# Nanobody replacements at the surface of a pilus assembly protein

An aspartate in the middle of a short acidic loop marks this site on the target, a pilus assembly protein N-terminal domain-containing protein from Rhodobacterales. All structures and binding effects here are predicted by computation, not measured.

Target: MRYIAHIGLSLCLSLPVGADQVQDNLMIPIIESEGSLVQLEHAASTVFVADPNIASLQVVSNKTVFVLAHMVGKTTLYALDENDDIILQKEIVVHKSLQHLQQQLREQSGS

Starting nanobody: DVQLQASGGGSVQAGGSLRLSCVASQNIVSTYLMGWYRQVPGSQRERVALIFATYIAYAGSVEGRFTISRDNAKNSIYLQMNNLKPEDSAVYYCRASYDRAYWGQGTQVTVSS

The two are predicted to dock like this:
């Protein structure tokens, strides 16, 4: 006579996807060599990136900038109004496409 | 409350040099947007130079002649002004900004031809 006990797997979600302090515009994730359009809540007169080696900008309008990712790393997008007051400060996170790497590894492991 | 004290102004002949200093009352120069602005009577205050993290920018009229720098240990920023021209004559102000802007007292720069 066999006893089969199902142990509830609490570990399936020691990784809930959630953010306790999320603001809609806290960070901008971009894959290396790709770009992202960023909408500004207020019109900007000046926009820049703290480390231009990581990402660069192309101004589309006074409320829209295109961010082009160059190198893996982190930097910050800033926008200033006409008085040089900071009206936006968002982190830019440039990474490789981990989804393609993870899928490729999963297919190779075949277990 | 942030207080800024600008100094180093004076009179100089065209082609000369001056170095402006701005000392902050708190250790903020590494974390705030810092800058130099100038105003000629009858005109609006104009940006001369900004420094924030690794970002540095200059007004086109001063690029190549002026250099902004920061000394975090002394809570100070500087403006080295070389090859001065009469049109650089103005009251120069330092500014610190994070959640709001703080302005220093002006220091007069006068360049004679």
């Amino acid at each position: 006579m066999r006893y089969i006990a199902h142990i509830g797997l609490s570990l399936c979600l020691s990784l809930p996807v959630g953010a306790d302090q999320v603001q809609d515009n806290l960070m901008i994730p971009i894959i290396e060599s790709e770009g992202s359009l960023v909408q500004l809540e207020h019109a900007a007169s000046t926009v820049f990136v703290a480390d231009p080696n990581i990402a660069s900008l192309q101004v589309v309008s006074n409320k829209t900038v295109f961010v082009l990712a160059h190198m893996v790393g982190k930097t910050t997008l800033y926008a200033l109004d006409e008085n040089d007051d900071i009206i936006l400060q968002k982190e830019i996170v440039v990474h490789k496409s981990l989804q393609h790497l993870q899928q490729q590894l999963r297919e190779q492991s075949g277990s | 409350d942030v207080q800024l004290q600008a100094s180093g102004g004076g009179s100089v002949q065209a082609g000369g040099s001056l170095r402006l200093s701005c000392v902050a009352s708190q250790n903020i120069v590494s974390t705030y947007l810092m800058g130099w602005y100038r105003q000629v009577p009858g005109s609006q205050r104009e940006r001369v130079a900004l420094i924030f993290a690794t970002y540095i920018a200059y007004a086109g009229s001063v690029e190549g002649r002026f250099t902004i720098s920061r000394d975090n240990a002394k809570n100070s920023i500087y403006l080295q002004m070389n090859n001065l021209k009469p049109e650089d004559s103005a009251v120069y102000y330092c500014r610190a900004s994070y959640d709001r802007a703080y302005w220093g007292q002006g220091t007069q720069v006068t360049v004679s031809s």

That aspartate is target D84, flanked by N83 and D85. Nearby, F48, Y78, L80 and I86 form a hydrophobic patch. The starting binder meets the loop with framework residues Y37 and R47 and with R95 of CDR3, and covers the patch with L33 of CDR1 and F52 and Y55 of CDR2. Each mutant is compared with its parent, the best design so far.

## L50F and R95N

This pair is predicted to weaken binding. In the parent, binder L50 grazes target L80 and D84, while R95 hydrogen-bonds to the N83 and D84 backbone and forms a salt bridge with D85. The mutant has no reliable pose, but a short, neutral asparagine seems unlikely to do the arginine's work.

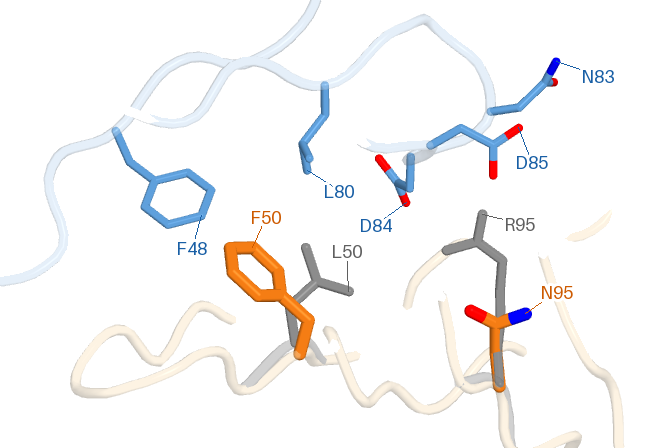
L50F and R95N on the parent's pose, near target L80 and N83 to D85, with old side chains gray, new ones orange and target residues blue. Here and below, any dashes link polar atoms that lie close in one sampled model; the text goes by what most predictions agree on, which may be fewer bonds.

## F52P and R95Y

Weaker binding is predicted. Binder F52 normally rests against target F48, Y78 and I86. Proline removes that ring and constrains the backbone, while tyrosine removes the charge facing target D85. Either could matter, and the mutant cannot be placed confidently.

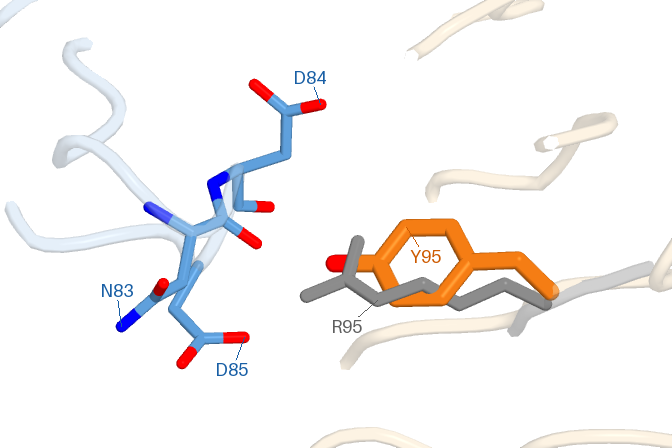
R95Y on the parent's pose, beside target N83, D84 and D85.

## F52Y and S97R

Together these are predicted to weaken binding. Tyrosine adds a hydroxyl at the hydrophobic patch, and arginine replaces a small CDR3 serine that only skims target D84, D85 and I86. A positive charge looks suitable there, but without a dependable pose the cause stays open.

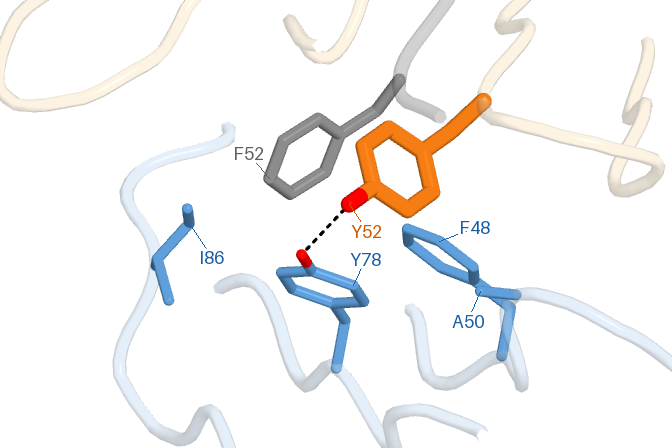
F52Y with target F48, A50, Y78 and I86.

## T54L and A101N

The prediction is for weaker binding. Binder T54 in CDR2 hydrogen-bonds to the backbone of target A50, which a leucine side chain cannot do, and A101 in CDR3 hardly reaches target D85. The mutant's pose is uncertain, and neither replacement can be singled out.

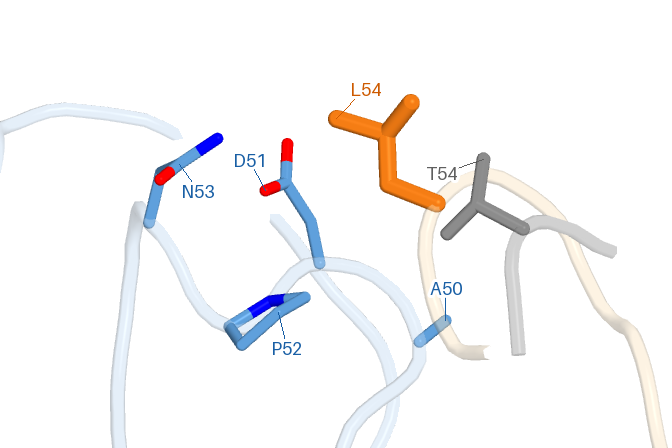
T54L beside target A50, D51, P52 and N53.

## F52W and Y55I

These replacements are predicted to weaken binding. Both original binder rings lie against target F48. Enlarging one and exchanging the other for a branched chain may spoil their fit, although no trustworthy pose shows this.

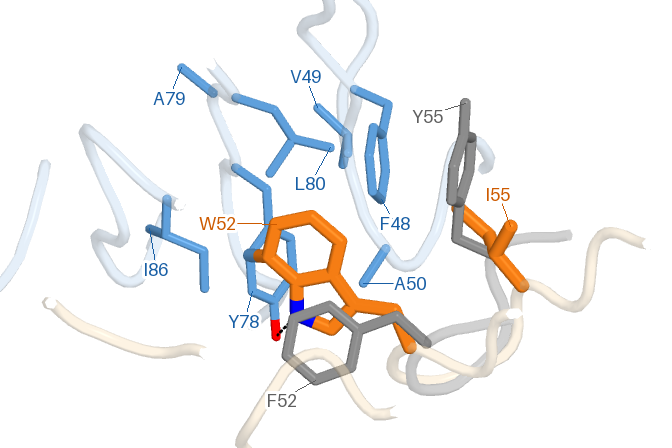
F52W and Y55I with target F48, Y78, L80 and I86.

## F52Y and S97E

Binding is predicted to weaken, and the pose is unresolved. Glutamate at binder position 97 could repel target D84 and D85. Yet both charges have now fared poorly alongside F52Y, so the shared tyrosine, or any long charged chain at 97, may be responsible.

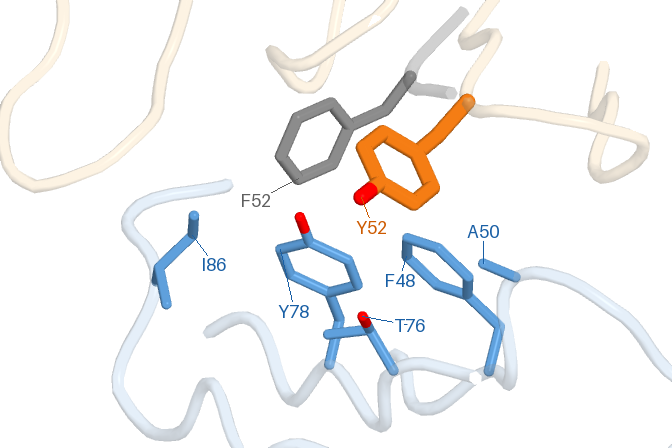
F52Y among target F48, A50, T76, Y78 and I86.

## L33T and F52L

This pair is predicted to strengthen binding, and the mutant becomes the parent. Binder L33 lies against target L80, whereas T33 contacts D84 and hydrogen-bonds to its backbone. L52 keeps the phenylalanine's partners, target F48, Y78 and I86, and adds L80.

Elsewhere, binder A53 meets target Y78, Y98 gains packing and a backbone hydrogen bond with I86, and R95 loses its bond to the D84 backbone. The replacements may cooperate, with leucine covering L80 as threonine turns to the loop.

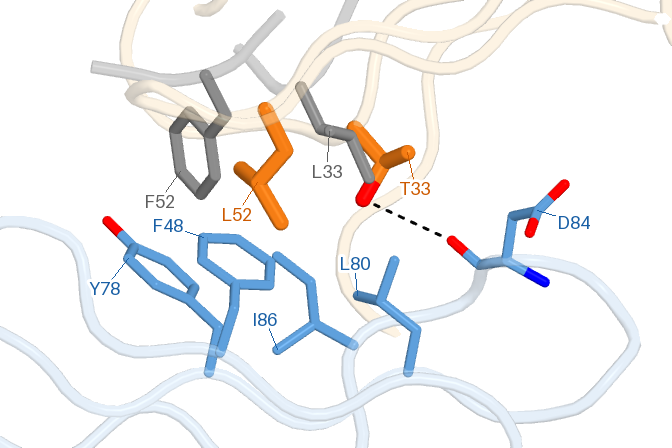
F52L and L33T with target F48, Y78, L80, D84 and I86.

## L50V and Y98R

Stronger binding is predicted, so both are carried forward. The shorter valine withdraws from target D84, against which the parent's L50 now rests. Binder R98 keeps the tyrosine's hydrogen bonds to target Q89 and the I86 backbone but gives up packing against I86. Binder Y55 gains contact with target L80, which may help, though the contacts offer no clear explanation.

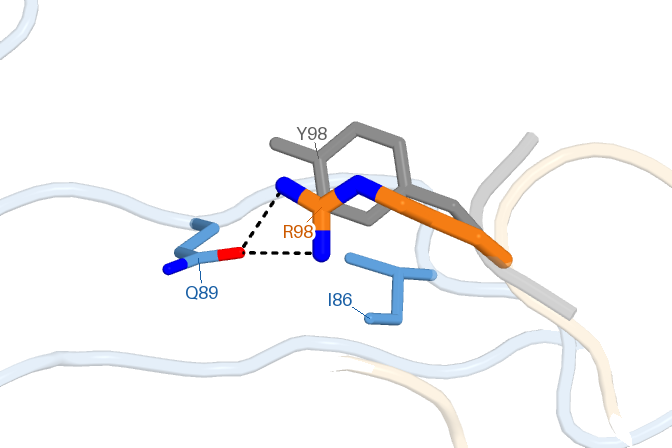
Y98R beside target I86 and Q89.

## A53S

This single replacement is predicted to strengthen binding and is kept. Alanine and serine at this CDR2 position both sit against target Y78. A small polar group may suit the edge of the patch, but no new contact accounts for the gain.

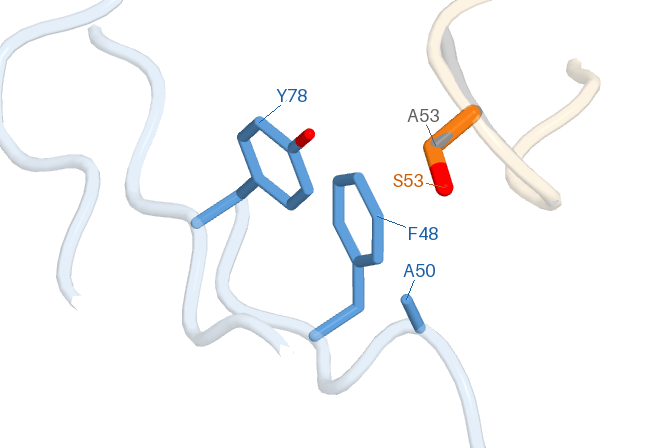
A53S with target F48, A50 and Y78.

## S53V and R95L

Binding is predicted to weaken greatly. Valine adds branching beside target Y78, and leucine cannot reproduce binder R95's salt bridge with D85 or its hydrogen bond to the N83 backbone. Losing the arginine is a plausible cause, but the effects are not separated and no reliable pose emerges.

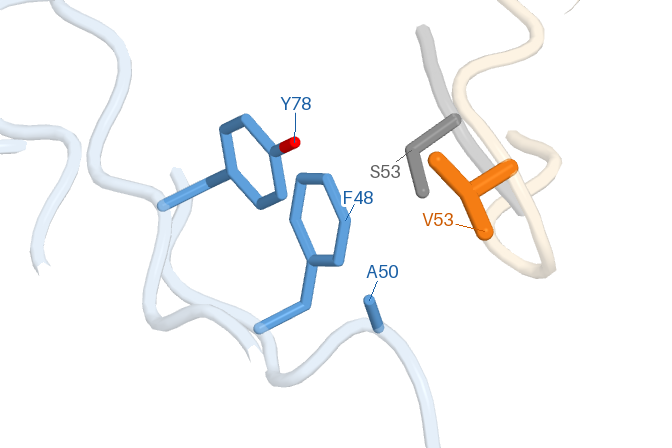
S53V with target F48, A50 and Y78.

## L52F

Restoring phenylalanine is predicted to weaken binding sharply. It touches the same target residues as leucine: F48, Y78, L80 and I86. Binder T33, V50 and S53 even gain packing, but T54 loses its hydrogen bond to target A50. The larger, rigid ring may shift how CDR2 sits, a reminder that added contact need not mean better fit.

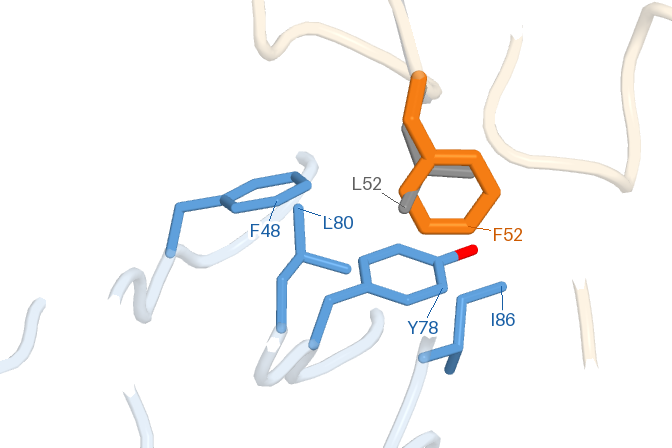
L52F among target F48, Y78, L80 and I86.

## T54V and Y55F

Predicted binding is essentially unchanged, and the parent stays. Binder V54 trades the hydrogen bond to target A50 for packing against F48 and A50, while F55 keeps the tyrosine's contacts with T46, F48 and L80. Binder T33, V50 and S53 also gain packing. Both hydroxyls appear dispensable here, so the lost bond alone may not explain L52F.

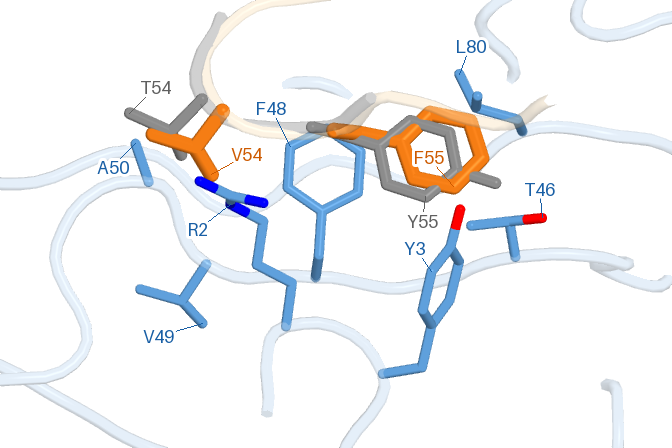
Y55F and T54V near target T46, F48, A50 and L80.

## S53F and R95N

A large loss of binding strength is predicted, with no dependable pose. A bulky ring replaces the serine beside target Y78, and the binder loses the charge paired with target D85. Crowding, loss of the salt bridge or both could be at work.

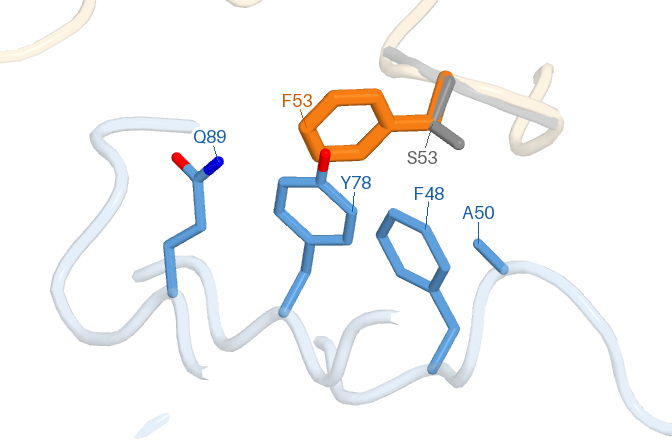
S53F on the parent's pose, with target F48, A50, Y78 and Q89.

## S53E

Glutamate is predicted to weaken binding. It retains contact with target Y78, adds a hydrogen bond to it and reaches A50, but binder L52 loses touch with target L80. That loss, or the cost of drawing a charge out of water, may outweigh the new bond.

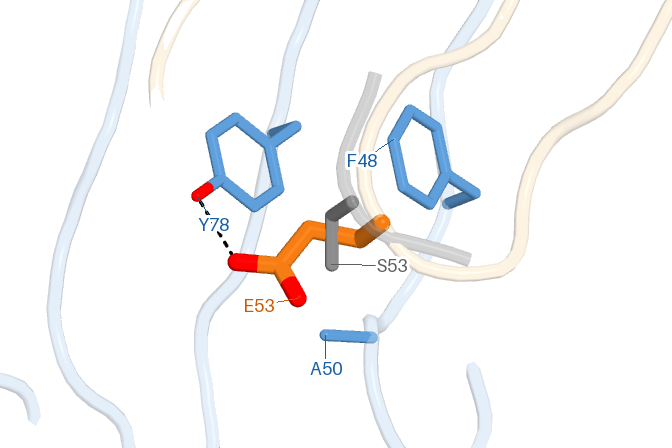
S53E with target F48, A50 and Y78.

## S97I

Isoleucine is predicted to strengthen binding and joins the parent. It rests against target D85, where serine makes a hydrogen bond. Binder R95 moves its salt bridge from D85 to D84, and T33 and V50 close against D84, while the hydrogen bonds from Y37 to D84 and from R98 to I86 disappear. Snugger packing around the loop seems to repay those losses.

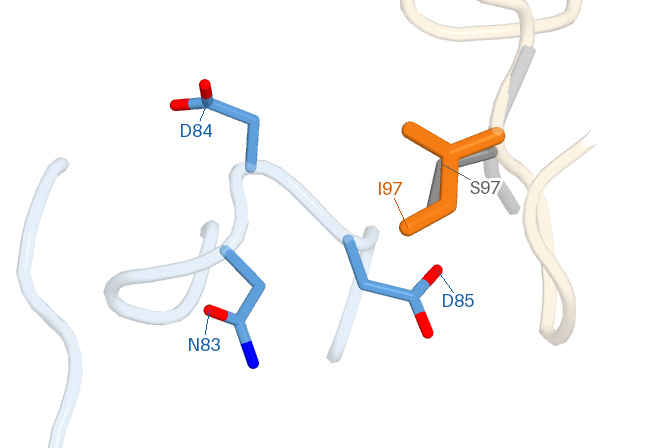
S97I beside target N83, D84 and D85.

## S30D and D99N

The prediction is for stronger binding, and both replacements are kept. Binder position 30 in CDR1 makes no lasting target contact in either form. In CDR3, N99 preserves a backbone hydrogen bond to target D85 while removing a negative charge close to it. Relief of repulsion is the likelier explanation, although D99N is not tested alone.

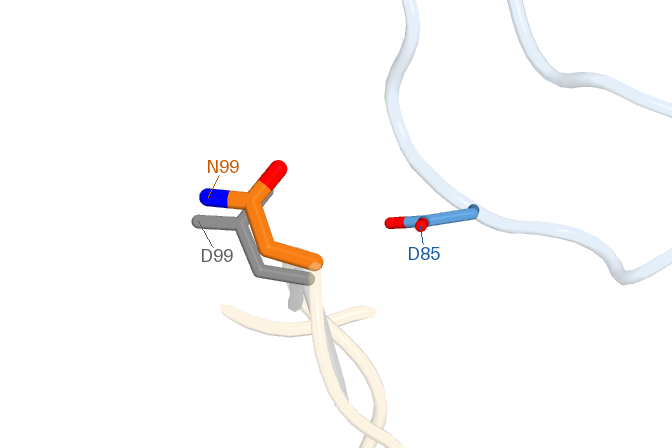
D99N beside target D85.

## L52V and S53E

This pair is predicted to weaken binding, so the parent stands. Binder V52 keeps target F48, L80 and I86 but no longer reaches Y78. E53 contacts F48, A50 and Y78, hydrogen-bonding to the last, and binder R47 gains packing against D84. Since S53E alone is unfavorable in an earlier parent, valine's own effect is unclear.

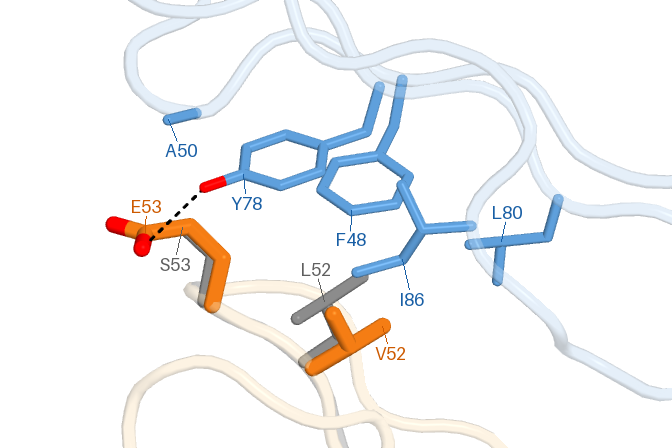
L52V and S53E with target F48, A50, Y78, L80 and I86.

## The final design and what the target wants

The best design carries S30D, L33T, L50V, F52L, A53S, S97I, Y98R and D99N. Its interface is confidently modelled, and it is predicted to bind far more strongly than the start.

Final nanobody: DVQLQASGGGSVQAGGSLRLSCVASQNIVDTYTMGWYRQVPGSQRERVAVILSTYIAYAGSVEGRFTISRDNAKNSIYLQMNNLKPEDSAVYYCRAIRNRAYWGQGTQVTVSS

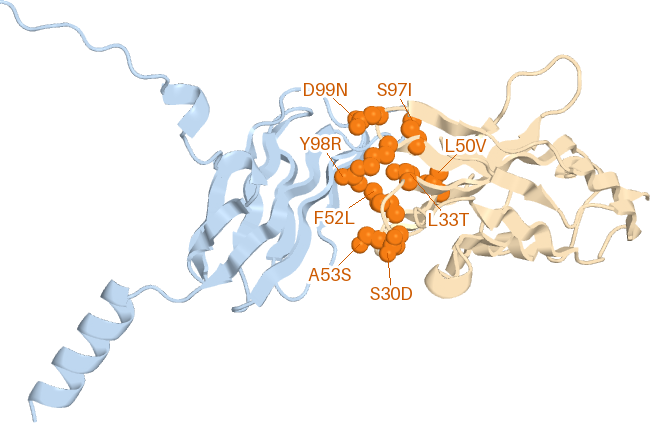
The final complex, with the target pale blue, the binder pale orange and side chains that differ from the start as orange spheres.

At the hydrophobic patch, the predictions favor leucine at binder position 52, spanning target F48, Y78, L80 and I86, with a small serine at 53 and an aromatic ring at 55. Threonine and tyrosine at 54 and 55 do about as well as valine and phenylalanine.

At the acidic loop, the favored design surrounds target D84 with the positive R47 and R95, a hydrogen-bonding T33 and a compact V50. Hydrophobic I97 and neutral N99 meet target D85, and R98 bonds to Q89. Of these, only I97 is supported by a single replacement.

The predictions argue against phenylalanine at 52 and glutamate at 53. Less directly, through paired replacements, they also disfavor other rings at 52, negative charge near target D85 and the loss of R95.